This site posed a mixed chemical problem: an exposed strip of greasy helical side chains, which a binder would need to shield from water, lay beside acidic and basic groups that would need either partners or solvent. The target was a DivIVA domain-containing protein from Actinomycetes, and the starting binder was an 83-residue helical minibinder. All structures here were computer models of the two proteins together, and all binding outcomes were predicted from them rather than measured.

Target sequence: MRAAVFADARGGYRPEAVDGLLDAAEDALAAAEREQCLRDRGPEAWQEHVDALTRLLRNRLDRPRTQRFRRPSRPRAQGYSAAHVDVLCERLGARLEGAADLAPAELRRAVFPPAQGERSYEEQQVDAFLDRAVQLLLASR

Starting binder: SITKDNLRRWIRRLREIAERLKADPGVFPDKEATKKLIEVIEEYIEKAREYIASEPSEEIRKLLEEVLELLAEVRELLVKVFL

A model of the two together, with the target as the first chain:
Amino acid sequence: MRAAVFADARGGYRPEAVDGLLDAAEDALAAAEREQCLRDRGPEAWQEHVDALTRLLRNRLDRPRTQRFRRPSRPRAQGYSAAHVDVLCERLGARLEGAADLAPAELRRAVFPPAQGERSYEEQQVDAFLDRAVQLLLASR
Amino acid sequence: SITKDNLRRWIRRLREIAERLKADPGVFPDKEATKKLIEVIEEYIEKAREYIASEPSEEIRKLLEEVLELLAEVRELLVKVFL
């Protein structure tokens, strides 16, 4: 008999197969971390962790459009389109308030057109934020 | 085909996985699932080496080398779980 989750990822070099492996590893880590926290520290500690992640995300999400993230550090550096990032951030805000659905996969697979200057956000800061947002969605399941 | 965006995304995600494993080395309690994850990672290490051997552009090669280093690090962290 074969264990299903990680064996299925073995079949390909397609980007989708590698993405699936990383999704499975991250999902397994989130579940294991929750179970370990519940066992070692109890449900109140886990809720504090979820609440801290929620506050972190809300502090960023509550900023006005075009002001959620910094510009790339160099004047000609490519960043993500601020307009497109802001639309996703607004969907995430609605999800956190229970007004919309948003799956981890939508954050994991988000693609943004390139932009420069005032119309852009620094890629690394946006990417780190989206990683935290995935962690919150997984922790709240 | 593998793109620069694919490689950058995988590097970011692998770094985060490695950091979480360093913070909690025993997080995966199921040794059979851990062993299977190690086997899949070893397969991808070999494929990263194959891509590097195909002489890609310098930018792609540097990204692949970083992916390879991170895959090796995650593998080593998972192997320590069996100790």
């Amino acid at each position: 008999m074969r264990a299903a989750v990680f064996a299925d990822a073995r079949g390909g070099y397609r980007p989708e197969a590698v993405d699936g492996l990383l999704d499975a590893a991250e999902d397994a880590l989130a579940a294991a971390e929750r179970e370990q926290c519940l066992r070692d520290r109890g449900p109140e500690a886990w809720q504090e962790h979820v609440d801290a992640l929620t506050r972190l995300l809300r502090n960023r999400l509550d900023r006005p459009r075009t002001q959620r993230f910094r510009r790339p550090s160099r004047p000609r550096a490519q960043g993500y389109s601020a307009a497109h990032v802001d639309v996703l951030c607004e969907r995430l805000g609605a999800r956190l308030e229970g007004a919309a659905d948003l799956a981890p996969a939508e954050l994991r697979r988000a693609v943004f057109p390139p932009a420069q200057g005032e119309r852009s956000y620094e890629e690394q800061q946006v990417d780190a934020f989206l990683d935290r947002a995935v962690q919150l969605l997984l922790a709240s399941r | 085909s593998i793109t620069k965006d694919n490689l950058r995304r995988w590097i970011r995600r692998l770094r985060e996985i490695a950091e979480r494993l360093k913070a909690d080395p025993g997080v995966f309690p199921d040794k059979e699932a851990t062993k299977k994850l190690i086997e899949v990672i070893e397969e991808y290490i070999e494929k990263a080496r194959e891509y590097i051997a195909s002489e890609p552009s310098e930018e792609i090669r540097k990204l692949l080398e970083e992916v390879l280093e991170l895959l090796a690090e995650v593998r080593e962290l998972l192997v320590k779980v069996f100790l």

Mutations always refer to the binder, and each variant was made from and compared with the best design so far.

## Variant 1: R13Y+D24S+L37F

The binder's Arg13, on helix 1, formed salt bridges with target Asp19, Asp23 and Glu26. Its loop residue Asp24 hydrogen-bonded to target Gln36, and Leu37, on helix 2, rested against target Phe6. The predicted effect was negative. Tyr13 met target Leu22 and the Arg108 backbone, Ser24 only grazed target Gln36, and Phe37 reached target Leu21 and Ala25. Leaving the acidic cluster without its positive partner was a likely cost.

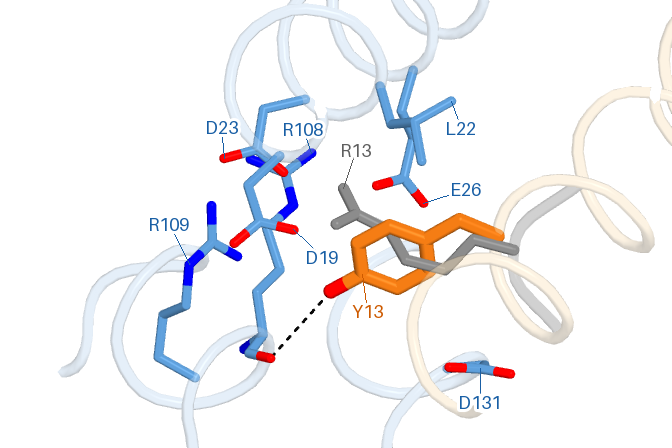
R13Y near target Asp19, Leu22, Asp23 and Glu26, with the old side chain in gray, the new one in orange and target residues in blue. Throughout, dashed lines are the polar contacts of just the one model drawn; the text follows the consensus of the predictions, so the two can differ.

## Variant 2: I2L+R12K+E43Y

The binder's Arg12, on helix 1, paired with target Asp127 and Asp131, while Ile2 and Glu43 brushed target Tyr13 and Arg10, respectively. The predicted effect was neutral. Lys12 kept the bridge to target Asp127, Leu2 settled against target Tyr13, and Tyr43 found no lasting partner. Conserving the positive charge at position 12 may have sufficed.

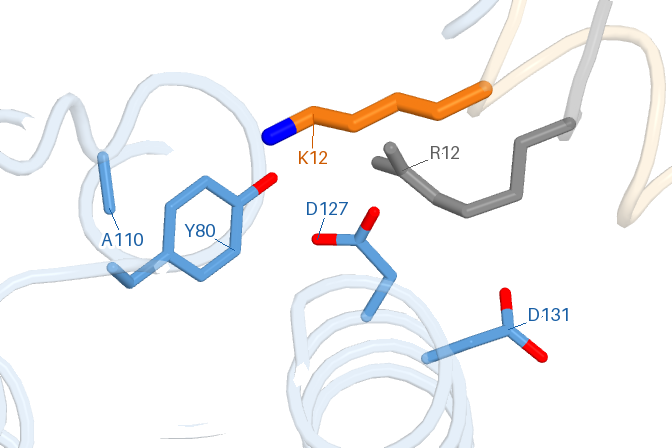
R12K beside target Asp127 and Asp131.

## Variant 3: R9H+W10I

On helix 1, the binder's Trp10 covered target Pro15, Val18 and Leu22 and hydrogen-bonded to Asp19, which also paired with binder Arg9. This pair had a strongly negative predicted effect. The binder could no longer be placed reliably, so no new contacts could be read. Isoleucine lacks both the broad ring and the hydrogen-bond donor of tryptophan, a plausible cause, although the histidine may have contributed.

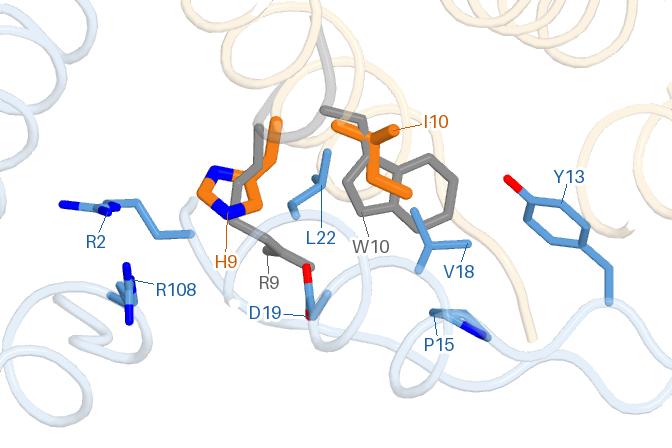
W10I and R9H near target Pro15, Val18, Asp19 and Leu22.

## Variant 4: L37D+E43K

Both mutations fell on helix 2, where binder Leu37 touched target Phe6 and binder Glu43 skimmed target Arg10. The predicted effect was negative and large. Neither new side chain held a contact, and the binder moved. A carboxylate is costly to desolvate, so Asp37 probably suited this greasy surface poorly.

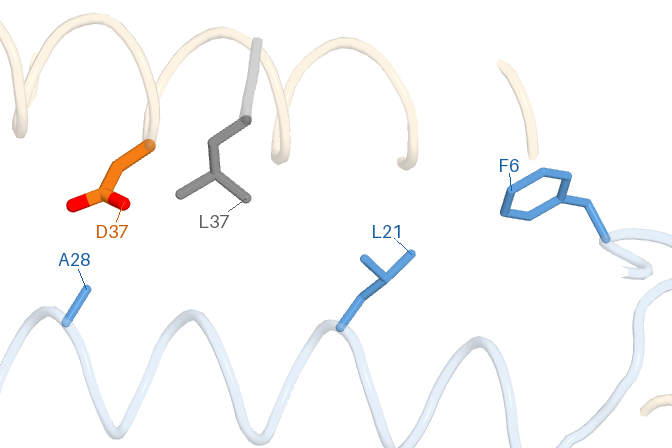
L37D with target Phe6, Leu21 and Ala28.

## Variant 5: R13G+I17L

Besides bridging the acidic cluster, binder Arg13 lay against target Leu22. One turn along, binder Ile17 contacted target Glu26 and Leu29. The result was a sharply negative predicted effect, and the model gave no trustworthy placement. Glycine removes the charge and the packing while also destabilizing helices, making it the likelier cause.

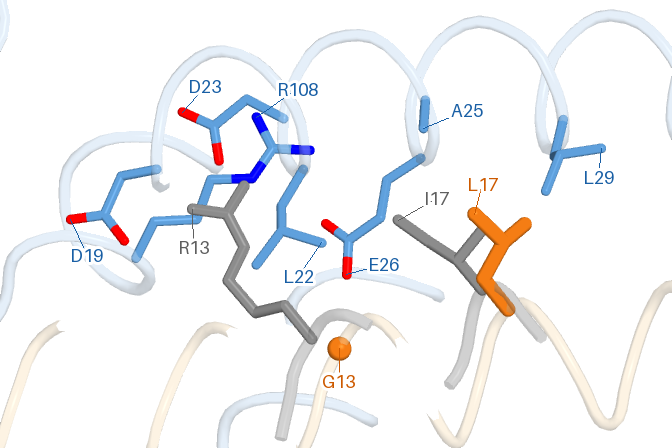
R13G and I17L facing target Asp19, Leu22, Asp23, Glu26 and Leu29.

## Variant 6: R12Y+L37Q

These mutations replaced binder Arg12, the partner of target Asp127 and Asp131, and binder Leu37, next to target Phe6. Together they had a negative predicted effect. The binder repositioned, with Tyr12 against target Ala128 and Asp131 and Gln37 just reaching target Ala24 and Ala25. Lost charge at position 12, added polarity at 37, or both could explain it.

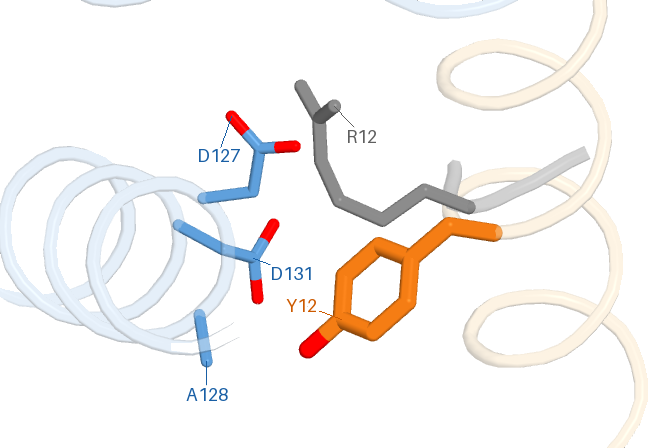
R12Y beside target Asp127, Ala128 and Asp131.

## Variant 7: E16R+F28L

The binder's Glu16, on helix 1, paired with target Arg132 and hydrogen-bonded to Gln135. Its loop residue Phe28 lay over target Ala28 and Leu29. The predicted effect was positive, and this became the best design so far.

The direct contacts did not explain the gain: Arg16 sat near the like-charged target Arg132, and Leu28 touched the target only lightly. However, binder Arg20, Val27 and Pro29 gained packing with target Glu33, Gln36 and Ala28, respectively, so the loop region may have seated better. Both mutations were carried forward.

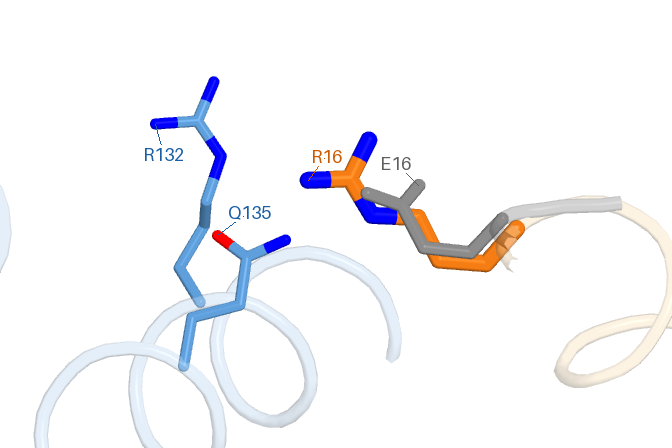
E16R near target Arg132 and Gln135.

## Variant 8: Y44E+A48S+L83D

On helix 2, binder Tyr44 spanned target Tyr13, Ala17, Val18 and Leu21, and binder Ala48 grazed target Tyr13. The terminal Leu83 had no regular partner. The predicted effect was negligible. Glu44 retained only target Val18, Ser48 hydrogen-bonded to target Tyr13, and Asp83 stayed free. New packing nearby, including binder Ile41 against target Leu21, may have offset the missing ring.

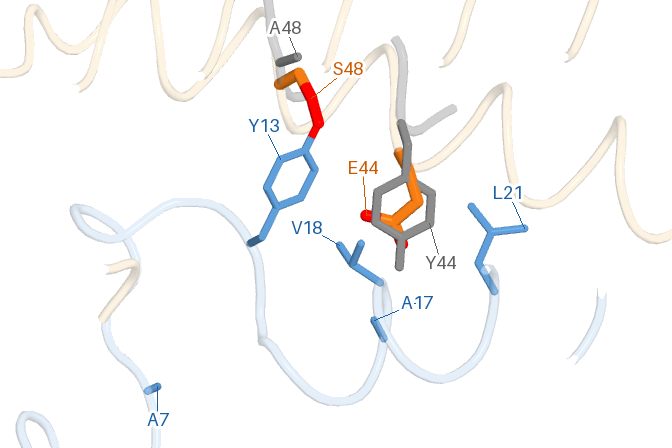
Y44E and A48S around target Tyr13, Ala17, Val18 and Leu21.

## Variant 9: V27I+V40Y+L71M

The binder's Val27 sat against target Ala32, Glu33 and Gln36, and its Val40, on helix 2, against target Leu21. Leu71, on helix 3, skimmed target Tyr13. No clear predicted effect emerged. The binder shifted, with Ile27 trading target Gln36 for Leu29, Tyr40 keeping target Leu21, and Met71 brushing target Val18. These positions seemed able to accommodate different nonpolar surfaces.

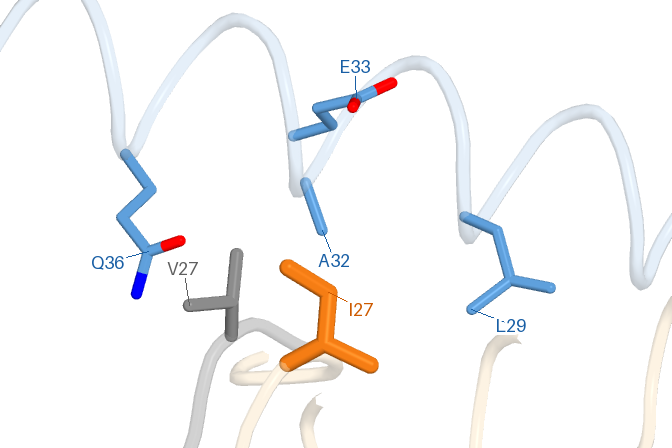
V27I with target Leu29, Ala32, Glu33 and Gln36.

## Variant 10: D30T+L71F

Binder Asp30, in the loop, had no persistent target contact, and binder Leu71 lay at the edge of target Tyr13. Here the predicted effect was negative. Phe71 reached target Leu21 and Thr30 remained unengaged, but binder Arg12 lost its bridge to target Asp131. Changing Asp30 might have disturbed the loop, though the contacts left the cause unclear.

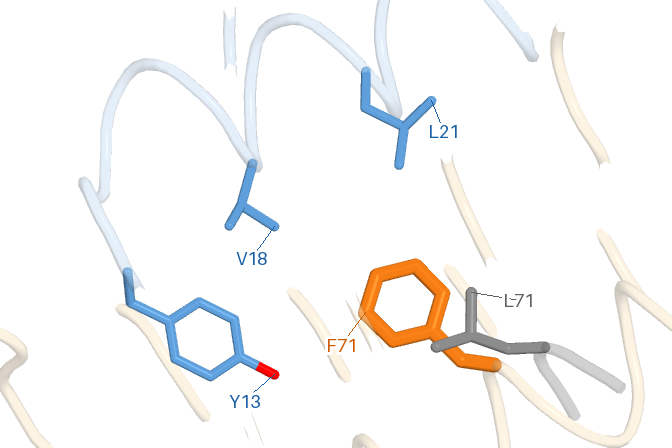
L71F near target Tyr13, Val18 and Leu21.

## Variant 11: R20L+P29S+K36E

At the end of helix 1, binder Arg20 lay along target Leu29 and paired with Glu33. Binder Pro29 touched target Ala28, and Lys36, on helix 2, brushed target Ala3. The combination's predicted effect was negative. Leu20 kept only target Leu29 and Ser29 disengaged. Glu36 gained a salt bridge to target Arg10 and contacts with Phe6 and Ala7, which apparently did not offset the losses around the loop.

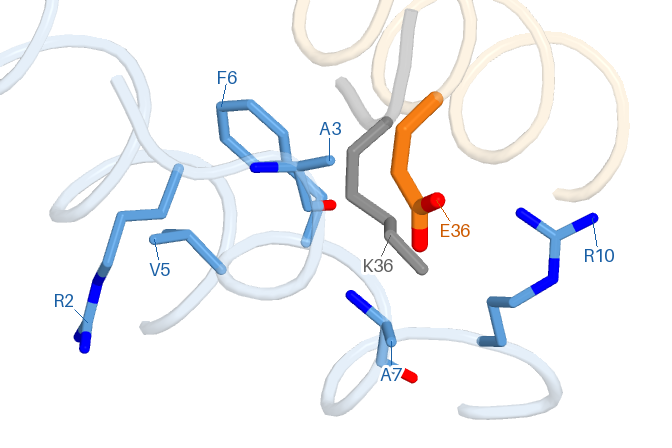
K36E near target Ala3, Phe6, Ala7 and Arg10.

## Variant 12: I2F+L37R

In the best design so far, binder Ile2 rested on target Tyr13 and binder Leu37 on target Ala25. A large negative effect was predicted. The binder moved and Phe2 lost contact, while Arg37 lay against target Leu21 and Ala25. Those side chains offer a charge no compensation, so the arginine was a likely liability.

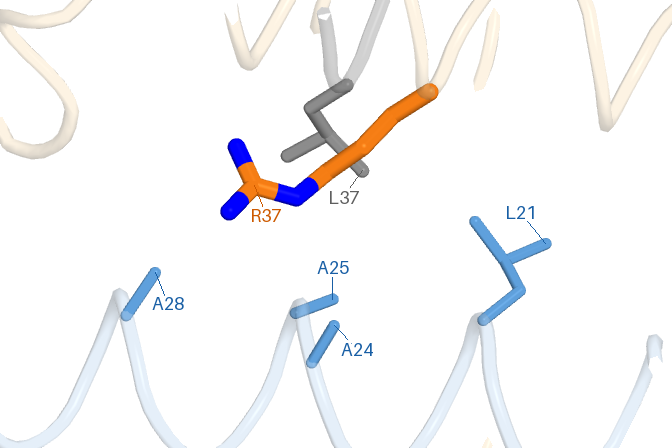
L37R against target Leu21, Ala24, Ala25 and Ala28.

## Variant 13: N6D+L14P+V67Y

On helix 1, binder Asn6 touched target Pro15 and binder Leu14 touched target Leu22. Val67, on helix 3, grazed target Tyr13. The predicted effect came out negative. Asp6 disengaged, Pro14 and Tyr67 made only glancing contacts, and the shifted binder's Trp10 lost target Val18 and Leu22. Proline interrupts helical hydrogen bonding and may have distorted this central helix.

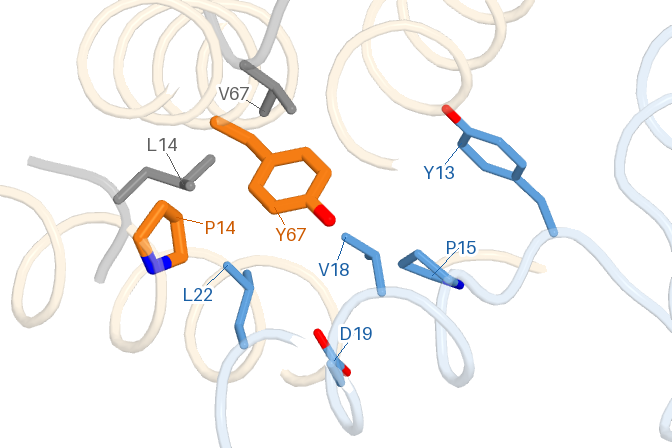
V67Y and L14P near target Tyr13, Val18 and Leu22.

## Variant 14: R9K+K47R+L71F

Binder Arg9 paired with target Asp19. Binder Lys47, on helix 2, leaned against target Tyr13, which binder Leu71 also skimmed. The predicted effect was positive, and all three mutations entered the best design so far.

Arg47 stayed against target Tyr13 and Phe71 reached target Leu21, while Lys9 held no contact and binder Arg13 also let go of target Asp19. Better hydrophobic coverage may have outweighed the lost salt bridges. Yet L71F had also appeared in variant 10, so its value either depended on its companions or was masked by D30T.

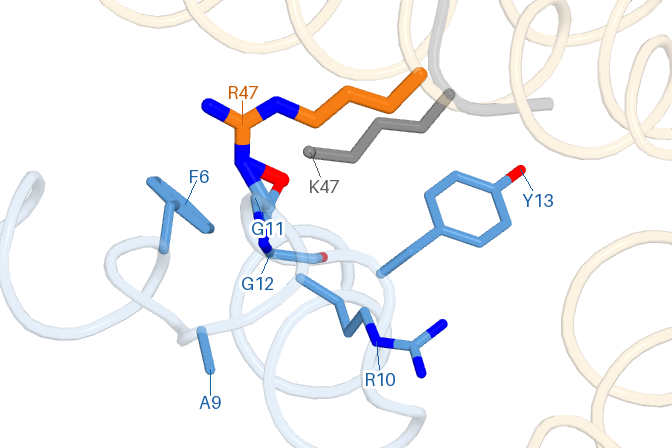
K47R beside the target's Arg10, Gly11, Gly12 and Tyr13.

## Variant 15: V27I+A48S

The binder's Val27 contacted target Ala32, Glu33 and Gln36, and its Ala48 now sat against target Tyr13. The predicted effect was essentially nil. Ile27 kept the same partners and Ser48 hydrogen-bonded to the tyrosine. As in variants 8 and 9, these modest changes appeared to fit without adding much.

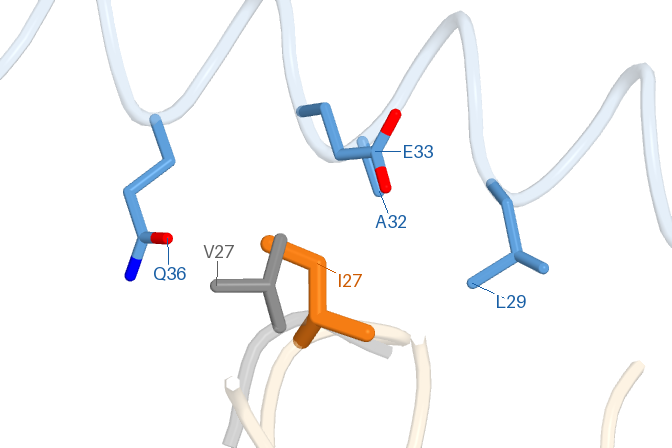
V27I beside target Leu29, Ala32, Glu33 and Gln36.

## Variant 16: D24N+I41T

Binder Asp24 by now lacked a stable partner, and Ile41, on helix 2, lightly touched target Leu21. The pair had a negative predicted effect. Asn24 hydrogen-bonded to target Gln36, but Thr41 made no contact and the binder shifted. The smaller, more polar threonine may have loosened the packing that supported helix 2.

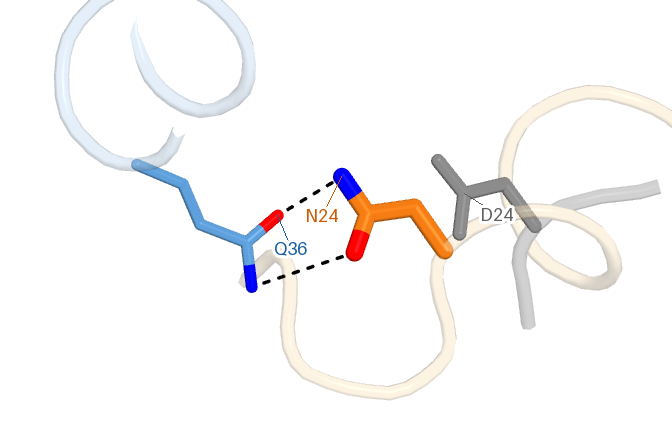
D24N next to target Gln36.

## Variant 17: D24N+V40S+Y44E

Binder Asp24 was unengaged, Val40 touched target Leu21, and Tyr44 spread across target Phe6, Tyr13, Ala17, Val18 and Leu21. The predicted effect was neutral. Asn24 again bonded to target Gln36, Ser40 kept target Leu21, and Glu44 kept target Val18 and Leu21. Despite its many contacts, the tyrosine ring once more seemed dispensable. The tolerance of D24N here also pointed toward I41T as the problem in variant 16.

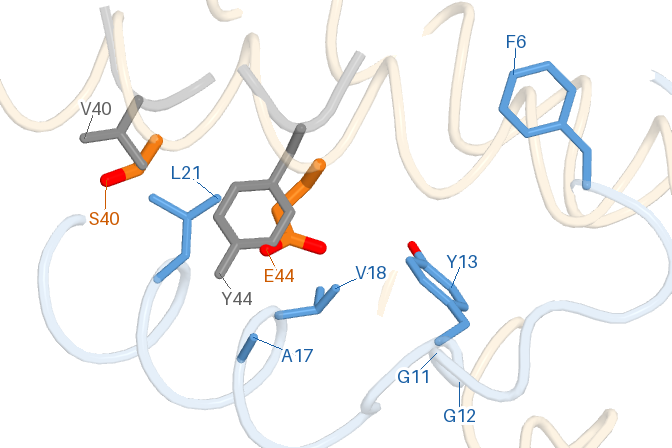
Y44E and V40S with target Phe6, Tyr13, Ala17, Val18 and Leu21.

## Variant 18: I2P+L28A+V40F

The binder's Ile2 lay against target Tyr13 and Pro15, its Leu28 brushed target Leu29 and Ala32, and its Val40 met target Leu21. Little effect was predicted either way. Pro2 and Ala28 made only faint contacts, while Phe40 added target Arg2 and Ala17. Gains and losses may have cancelled, or these positions may have mattered little.

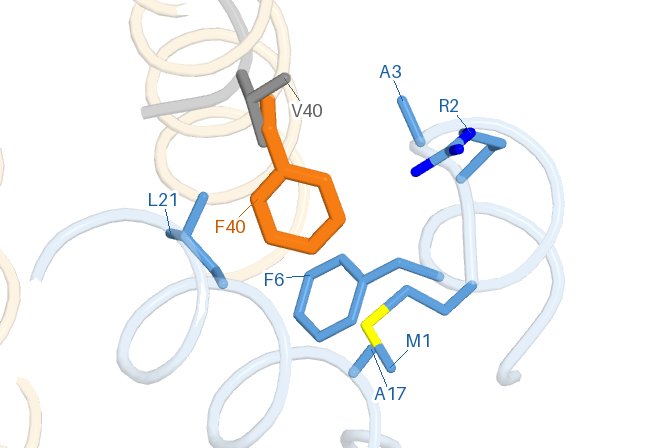
V40F near target Arg2, Ala17 and Leu21.

## What the target wants

The best design overall was variant 14, carrying R9K+E16R+F28L+K47R+L71F. Its predicted effect relative to the start was strongly positive, and its interface was modeled with confidence.

Final binder: SITKDNLRKWIRRLRRIAERLKADPGVLPDKEATKKLIEVIEEYIERAREYIASEPSEEIRKLLEEVLELFAEVRELLVKVFL

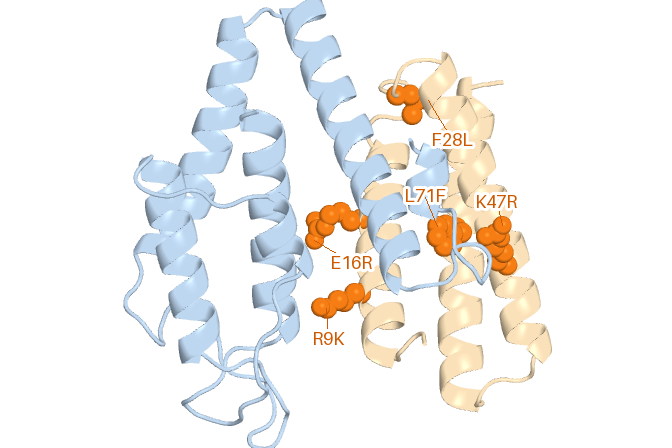
The final complex, with the target in pale blue, the binder in pale orange and the side chains that differ from the start as orange spheres.

Because mutations always came in groups, the lessons for individual positions remained inferences. The predictions favored an intact helix 1 with a hydrophobic center: binder Trp10 over target Pro15, Val18 and Leu22, and binder Leu14 and Leu21 against target Leu22 and Leu29, respectively. Around that center they favored positive charges facing the target's acids. In the final model, binder position 12 paired with target Asp127 and Asp131, position 13 with Asp23 and Glu26, position 16 with Asp131, and position 20 with Glu33. Arginine filled each role, although lysine was tolerated at 12.

Elsewhere on the binder, the predictions favored leucine at 37 and isoleucine at 41, near target Ala25 and Leu21. Arginine at 47 against target Tyr13 and phenylalanine at 71 against target Leu21 were favored in combination with lysine at 9. Positions 27, 40, 44 and 48 accepted substitutions with little predicted change.

The changes to avoid, by these predictions, were shrinking binder Trp10, removing the positive charge at 12, 13 or 20, putting glycine or proline into helix 1, and replacing Leu37, especially with a charged side chain.